Our target is a DUF6455 domain-containing protein from Donghicola, with this sequence: MSVSERYDHHAKLVANMADTLGVDLLERMQRGELDGEDLRQMVHKCTGCTSPCDCANWLDANAQGSEVAPSYCRNADTFEQMKG

Our starting binder is an antibody Fv, a pair of heavy and light variable domains: VH: EVKLHQSGAELVNPGASVKISCKAPGYKFTDDISEWVKQRPGHGLEWIGEIFTDDGFTNYNEKFKDKATFTADTSSNTAYMQLSSLTSDDSAVYYCAKDDFLYWGQGTTVTVSS VL: DIELTQSPSSMYASLGERVTITCKASQDISSFLNWFQQKPGKSPKTLIYHATKLGDGVPSRFSGSGSGQDYSLIISSLEFEDMGIYYCLQLRVVPFTFGGGTKLELK

Computed backbone of the complex, before any changes:
Amino acid sequence: MSVSERYDHHAKLVANMADTLGVDLLERMQRGELDGEDLRQMVHKCTGCTSPCDCANWLDANAQGSEVAPSYCRNADTFEQMKG
Amino acid sequence: EVKLHQSGAELVNPGASVKISCKAPGYKFTDDISEWVKQRPGHGLEWIGEIFTDDGFTNYNEKFKDKATFTADTSSNTAYMQLSSLTSDDSAVYYCAKDDFLYWGQGTTVTVSS
Amino acid sequence: DIELTQSPSSMYASLGERVTITCKASQDISSFLNWFQQKPGKSPKTLIYHATKLGDGVPSRFSGSGSGQDYSLIISSLEFEDMGIYYCLQLRVVPFTFGGGTKLELK
């Protein structure tokens, strides 16, 4: 049984970051504003992150929400576009 | 017992380029990420980078970003790594791996004549 | 970059002996650690993935433990075919990095 634990981890980080930033990924997909390829690209970008420990700490510290992603987040610009 | 098949050994001149292939069998892997690793005696193992064969997305180890270029051919289930501007430091055994390093190729020895 | 320090760098062991090899990461890698074996002139063979999960076709005498920064590979009863070099690999943080290896020889 072979499942990419690393890929799943980054998919969860993307989802948790969206939630923290107030971006509803599911709603955007239902409205046709985000497709599966877009989401796959976001996860791919996250897999190249050099700061996952900082990311996990940041998500914990900002559990109540945040207006902007941390500067090292490779999806920061993407999330900003979704908010604006 | 499925193994990745890599292209054969290369003996090349300094300054040349070489392209190594890594062919996965027709089996469905859990992901389409191909990893590349360099092994030299006295230098251990070094991760060169990876390519997502479905869309060509790459992550390079910064140390190798000016040395290695990854491409892939999804229809043949084959990943490629090109090494450019070869020097004696590039003489090594190069491995590909898939499924979070669960499966490894047999290795490709590159020897750069000095 | 995450540094992985393996201990010991080499060892001798007898057939049937319990062998433990350790890998310490310079920071938390959250069980994103593989163990693989390499015999002279051969390609690597993954034994353990995600710190504790047994690789495909790997004998049950191999096991992995640990979390955070500290991980171990255990061979419950050494067999002749277990001679070789053992490496740990972290895949939480790019660039992925390898331990320096542990050479296991028959006493």

The site we will look at brings together the target's N-terminal region, including Ser4, Glu5, Arg6, Tyr7 and His9, a helical stretch carrying Arg40, His44 and Thr47, and a patch around Pro52 and Cys53. Antibody residues take the prefix H: or L: for their chain, target residues take none, and numbering is sequential along each chain. Every structure and outcome here is computed from a modelled interface, and none is measured.

The starting design is our first running best. It has no reliable predicted placement on the target, so we cannot say what its residues touch.

Trial 1 is H:D100Q/L:F32S, which puts a neutral amide in place of an acid in CDR-H3 and a small hydroxyl side chain in place of a ring in CDR-L1. Computed binding goes down. The variant has no dependable pose either, leaving us without contacts to explain the drop.

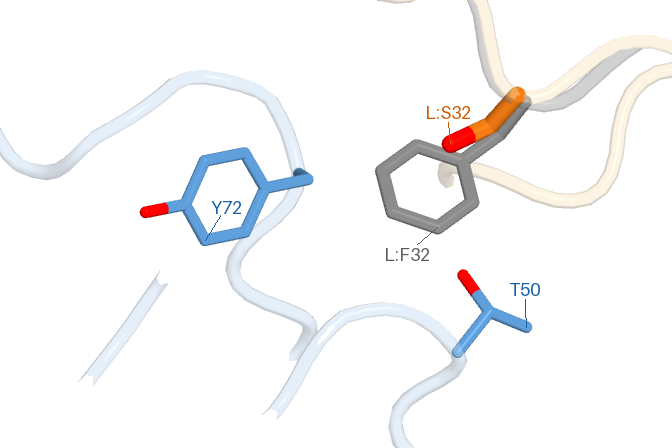
L:F32S near target Thr50 and Tyr72, with the old binder laid onto the new pose, the old side chain gray, the new one orange and target residues blue. These views use one predicted model apiece and draw its polar contacts as dashes; the text counts only contacts that most of the models share.

Trial 2, L:F32H/L:H50Y, exchanges one ring for another in both CDR-L1 and CDR-L2. The pair is predicted to impair binding. The antibody's placement remains uncertain, and we cannot tell which exchange is responsible.

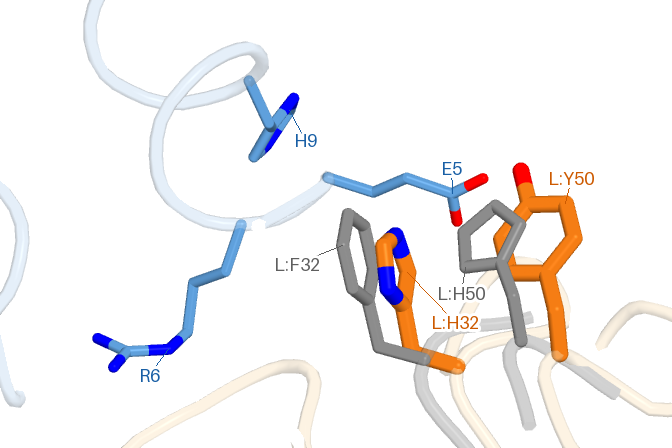
L:F32H and L:H50Y with target Glu5, Arg6 and His9.

In trial 3, H:T30E/H:D55E adds an acid to CDR-H1 and lengthens one in CDR-H2. Predicted affinity falls. With no trustworthy pose before or after, any structural explanation would be a guess.

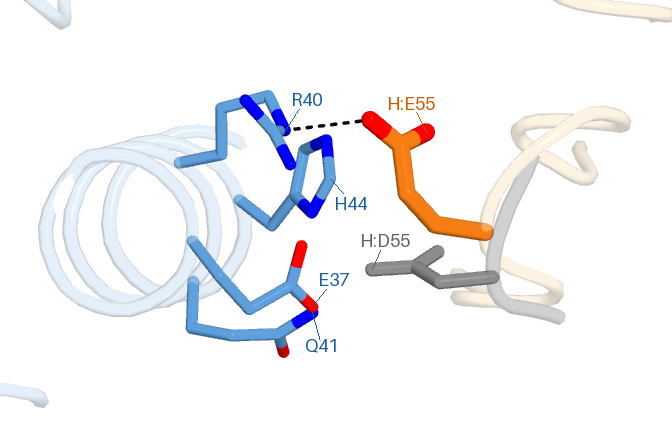
H:D55E with target Glu37, Arg40, Gln41 and His44.

Trial 4, H:E50D/L:Y49P, shortens an acid in CDR-H2 and turns a light-chain framework tyrosine into proline. The result is predicted to be neutral. The pose is still unresolved, and we keep the starting design.

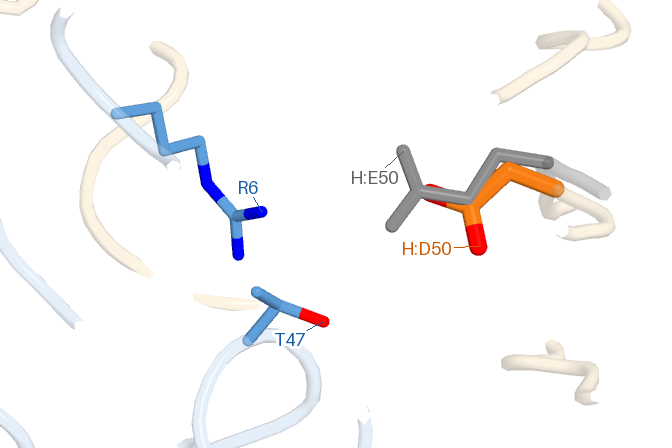
H:E50D with target Arg6 and Thr47.

For trial 5 we have H:N59V/L:F96L, which places aliphatic side chains where CDR-H2 has an amide and CDR-L3 has a ring. This combination is predicted to be deleterious, and there are no reliable contacts to tell us why.

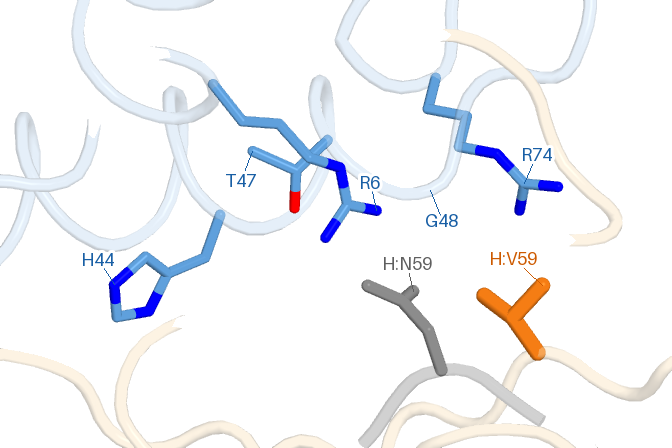
H:N59V with target Arg6, His44, Thr47, Gly48 and Arg74.

Trial 6, H:D54S/H:N59D, in effect moves a negative charge from one CDR-H2 position to another. Computed binding goes down, and the antibody again lacks a well-defined position on the target.

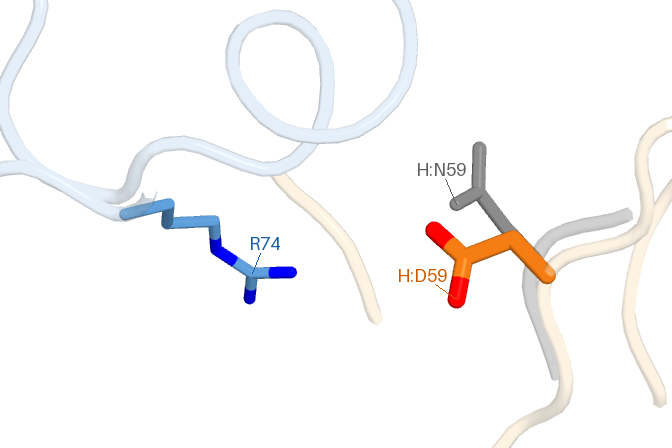
H:N59D near target Arg74, with the old binder laid onto the new pose.

Trial 7, H:D100E/L:V93A, lengthens a CDR-H3 acid by one methylene and trims a CDR-L3 valine to alanine. Predicted affinity rises sharply, and this becomes the running best. We now have a pose we can read. H:Glu100 hydrogen-bonds to Ser4 and to the backbone of Glu5 and Arg6, while lying against Ser4 and Arg6. L:Ala93 rests on Pro52. Backbone NH groups near the start of a helix are good partners for a carboxylate, and glutamate may reach them where aspartate falls short. Because the edits arrive together, though, we cannot divide the credit.

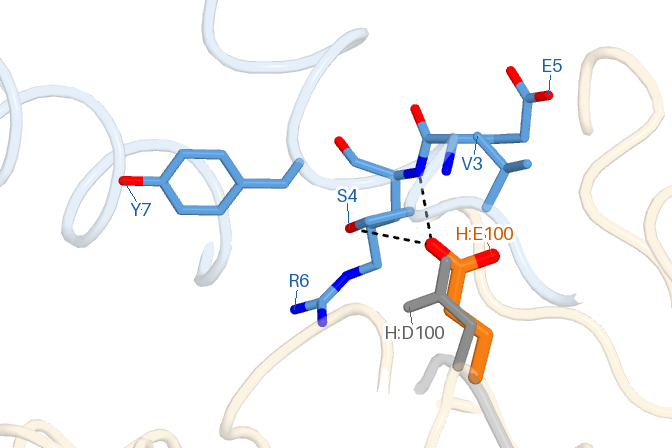
H:D100E with target Val3, Ser4, Glu5, Arg6 and Tyr7.

Trial 8 applies H:D31M/H:E100L to that design. H:Asp31 only grazes Ser4, while H:Glu100 makes the hydrogen bonds we have just met. Computed binding goes down steeply, and the pose becomes unreliable. A leucine side chain cannot accept hydrogen bonds, which is a likely cause, although the methionine may contribute.

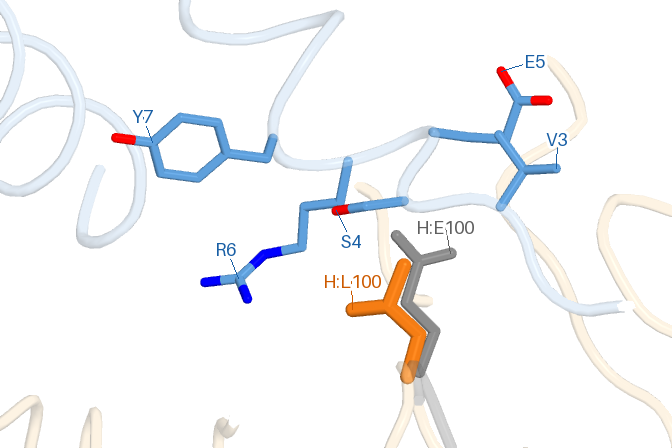
H:E100L with target Val3 through Tyr7, the variant laid onto the earlier design's pose.

Trial 9 is H:N59D/L:F32L. In the running best, H:Asn59 hydrogen-bonds to Thr47 and Arg74, and L:Phe32 lies against Glu5, Arg6 and His9. Predicted affinity falls a long way, and no dependable placement survives. Leucine may fit poorly where a flat ring sat. Aspartate looks attractive beside an arginine, but it gives up the amide's ability to donate a hydrogen bond, so either edit could be at fault.

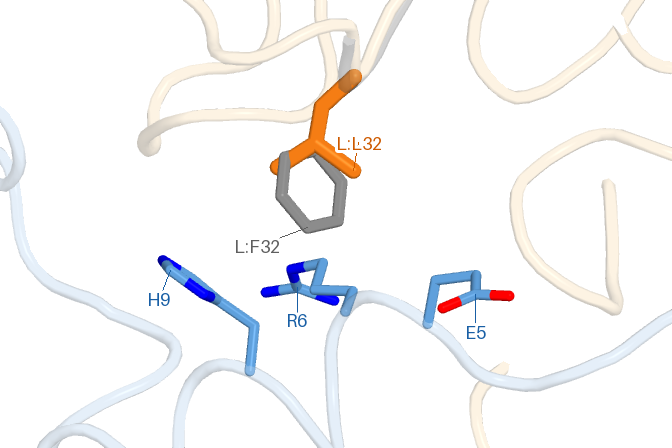
L:F32L with target Glu5, Arg6 and His9, the variant laid onto the earlier design's pose.

Trial 10, L:F32L/L:R92H, pairs the same leucine with an edit in CDR-L3, where L:Arg92 leans on Pro52 and hydrogen-bonds to its backbone. This is predicted to impair binding severely, and again the pose is lost. Two large drops share L:F32L, which suggests that the ring matters, though that edit is never tested alone.

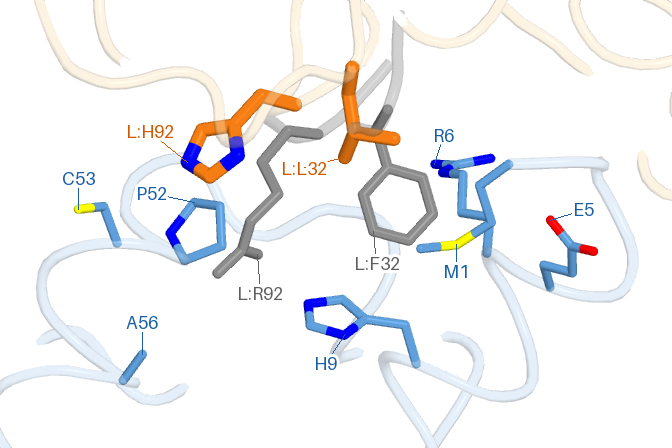
L:R92H and L:F32L with target residues including Glu5, Arg6, His9, Pro52 and Cys53.

In trial 11, H:D99H/H:L102T changes two CDR-H3 residues that have no consistent contact with the target. Computed binding goes down. H:His99 just brushes Ser2, and H:Thr102 has no regular partner, so the contacts explain little. Perhaps the original residues help shape the loop that presents H:Glu100.

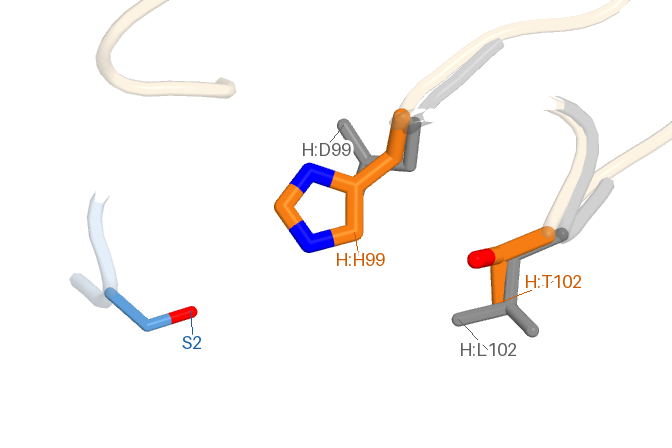
H:D99H and H:L102T with target Ser2.

Trial 12 is H:D31S/L:D56E. The two aspartates make only glancing contacts, H:Asp31 with Ser4 and L:Asp56 with Met1. Predicted affinity is essentially unchanged, and the running best stays. Neither replacement keeps a steady hold on the target, so those faint contacts probably contribute little.

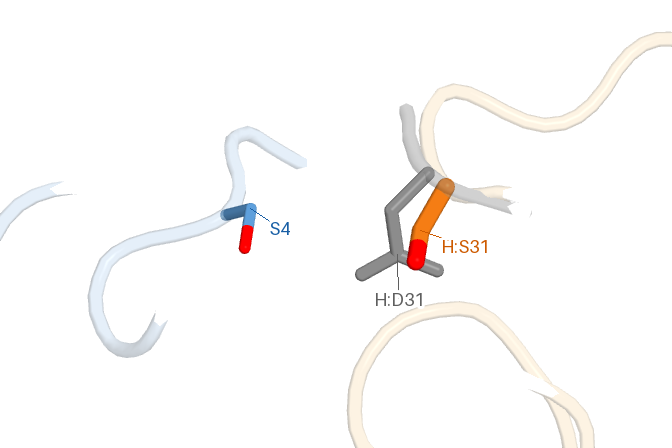
H:D31S with target Ser4.

In trial 13, H:E35D/L:Y49W shortens an acid that skims Arg6 and enlarges a framework ring that skims Met1. The pair is predicted to be neutral and is not carried forward. H:Asp35 has no lasting target contact, and L:Trp49 only brushes Val3 and Glu5. Both positions seem too loosely engaged for these edits to matter.

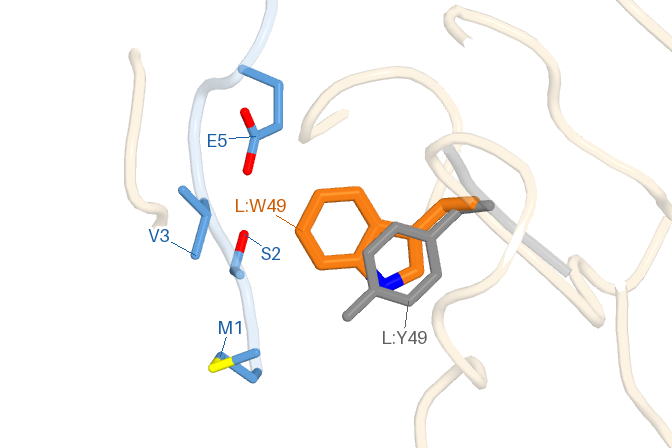
L:Y49W with target Met1, Ser2, Val3 and Glu5.

Trial 14 is H:D55E/L:R92Y. H:Asp55 forms a salt bridge with Arg40 and hydrogen bonds with Gln41 and His44, close to the like charge of Glu37. L:Arg92, you will recall, engages Pro52. The edits are predicted to improve binding, and both join the running best.

L:Tyr92 keeps the hydrogen bond to the Pro52 backbone and spreads its packing across His9, Pro52 and Cys53. H:Glu55, still near Glu37, keeps its bonds to Arg40 and His44 and now also packs against His44. The Gln41 bond goes, as does a salt bridge from neighbouring H:Asp54 to Arg40. Broader packing plausibly outweighs those losses. H:D55E also appeared in trial 3, but with another partner and background, so neither trial isolates it.

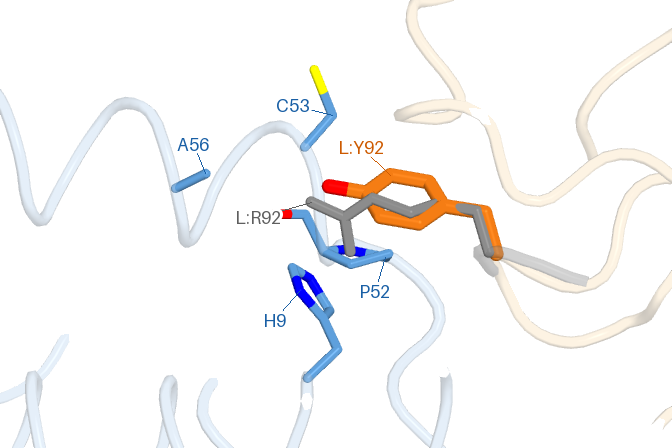
L:R92Y with target His9, Pro52, Cys53 and Ala56.

Trial 15, H:F57H/L:A93Y, alters two packing contacts, H:Phe57 on His44 and L:Ala93 on Pro52. It is predicted to be strongly deleterious. Both new residues keep those partners, and H:His57 even adds a hydrogen bond to the His44 backbone. Elsewhere, however, H:Phe52 loses its packing on Tyr7, L:Tyr92 loses its bond to the Pro52 backbone, and the Arg40 salt bridge passes from H:Glu55 back to H:Asp54. The bulky tyrosine or the more polar histidine may be shifting the whole interface, at a cost that one new hydrogen bond cannot repay.

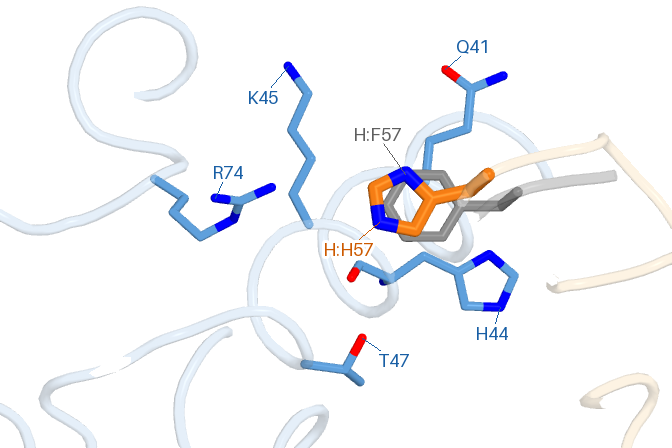
H:F57H with target Gln41, His44, Lys45, Thr47 and Arg74.

Trial 16 is H:D31V/L:K53R. In the current running best, H:Asp31 sits against Ser4 and hydrogen-bonds to it, while L:Lys53 forms a salt bridge with Glu5. Computed binding goes up, and both edits are kept. H:Val31 gives up the hydrogen bond but packs against both Ser4 and Tyr7. L:Arg53 preserves the salt bridge and adds packing on Glu5. A closer fit at either position could account for the gain.

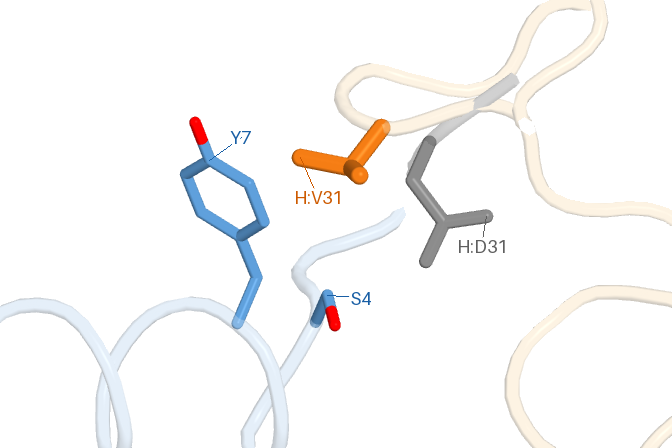
H:D31V with target Ser4 and Tyr7.

That makes the overall best design H:D31V/H:D55E/H:D100E/L:K53R/L:R92Y/L:V93A. Its predicted binding is far better than the start's, and its interface is modelled with moderate confidence.

Here is its sequence: VH: EVKLHQSGAELVNPGASVKISCKAPGYKFTVDISEWVKQRPGHGLEWIGEIFTDEGFTNYNEKFKDKATFTADTSSNTAYMQLSSLTSDDSAVYYCAKDEFLYWGQGTTVTVSS VL: DIELTQSPSSMYASLGERVTITCKASQDISSFLNWFQQKPGKSPKTLIYHATRLGDGVPSRFSGSGSGQDYSLIISSLEFEDMGIYYCLQLYAVPFTFGGGTKLELK

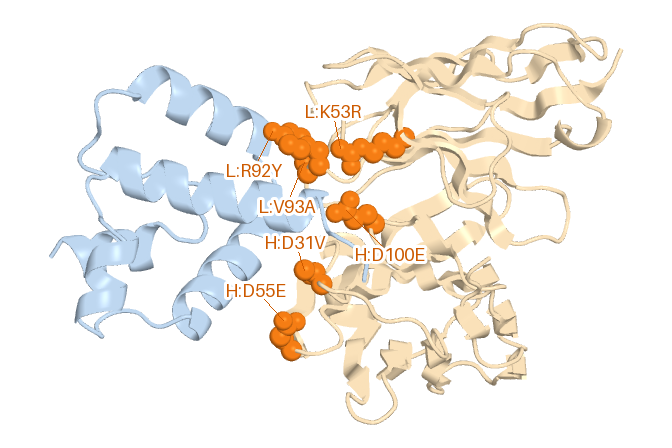
The whole final complex, with the target pale blue, the binder pale orange and the side chains that differ from the start as orange spheres.

So what does this target want from a binder? Around its N-terminal helix, the predictions favor a glutamate at H:100 to reach Ser4 and the backbone of Glu5 and Arg6. Complementary charges lie alongside, H:Glu50 for Arg6 and L:Arg53 for Glu5. The favored packing there comes from a phenyl ring at L:32 across Glu5, Arg6 and His9, another at L:96 on Arg6, and a compact hydrophobic residue at H:31 against Ser4 and Tyr7.

Along the stretch from Arg40 to Thr47, the best model uses a long acid at H:55 for Arg40, aromatic rings at H:52 and H:57 against His44, and an amide at H:59 for Thr47. At Pro52, the predictions favor a tyrosine at L:92 beside a small residue at L:93.

They argue against a hydrophobic side chain at H:100, leucine at L:32, a bulky L:93 combined with histidine at H:57, and treating CDR-H3 residues as free to change just because they show little target contact. Since every trial changes two residues at once, each of these single-position preferences remains an inference.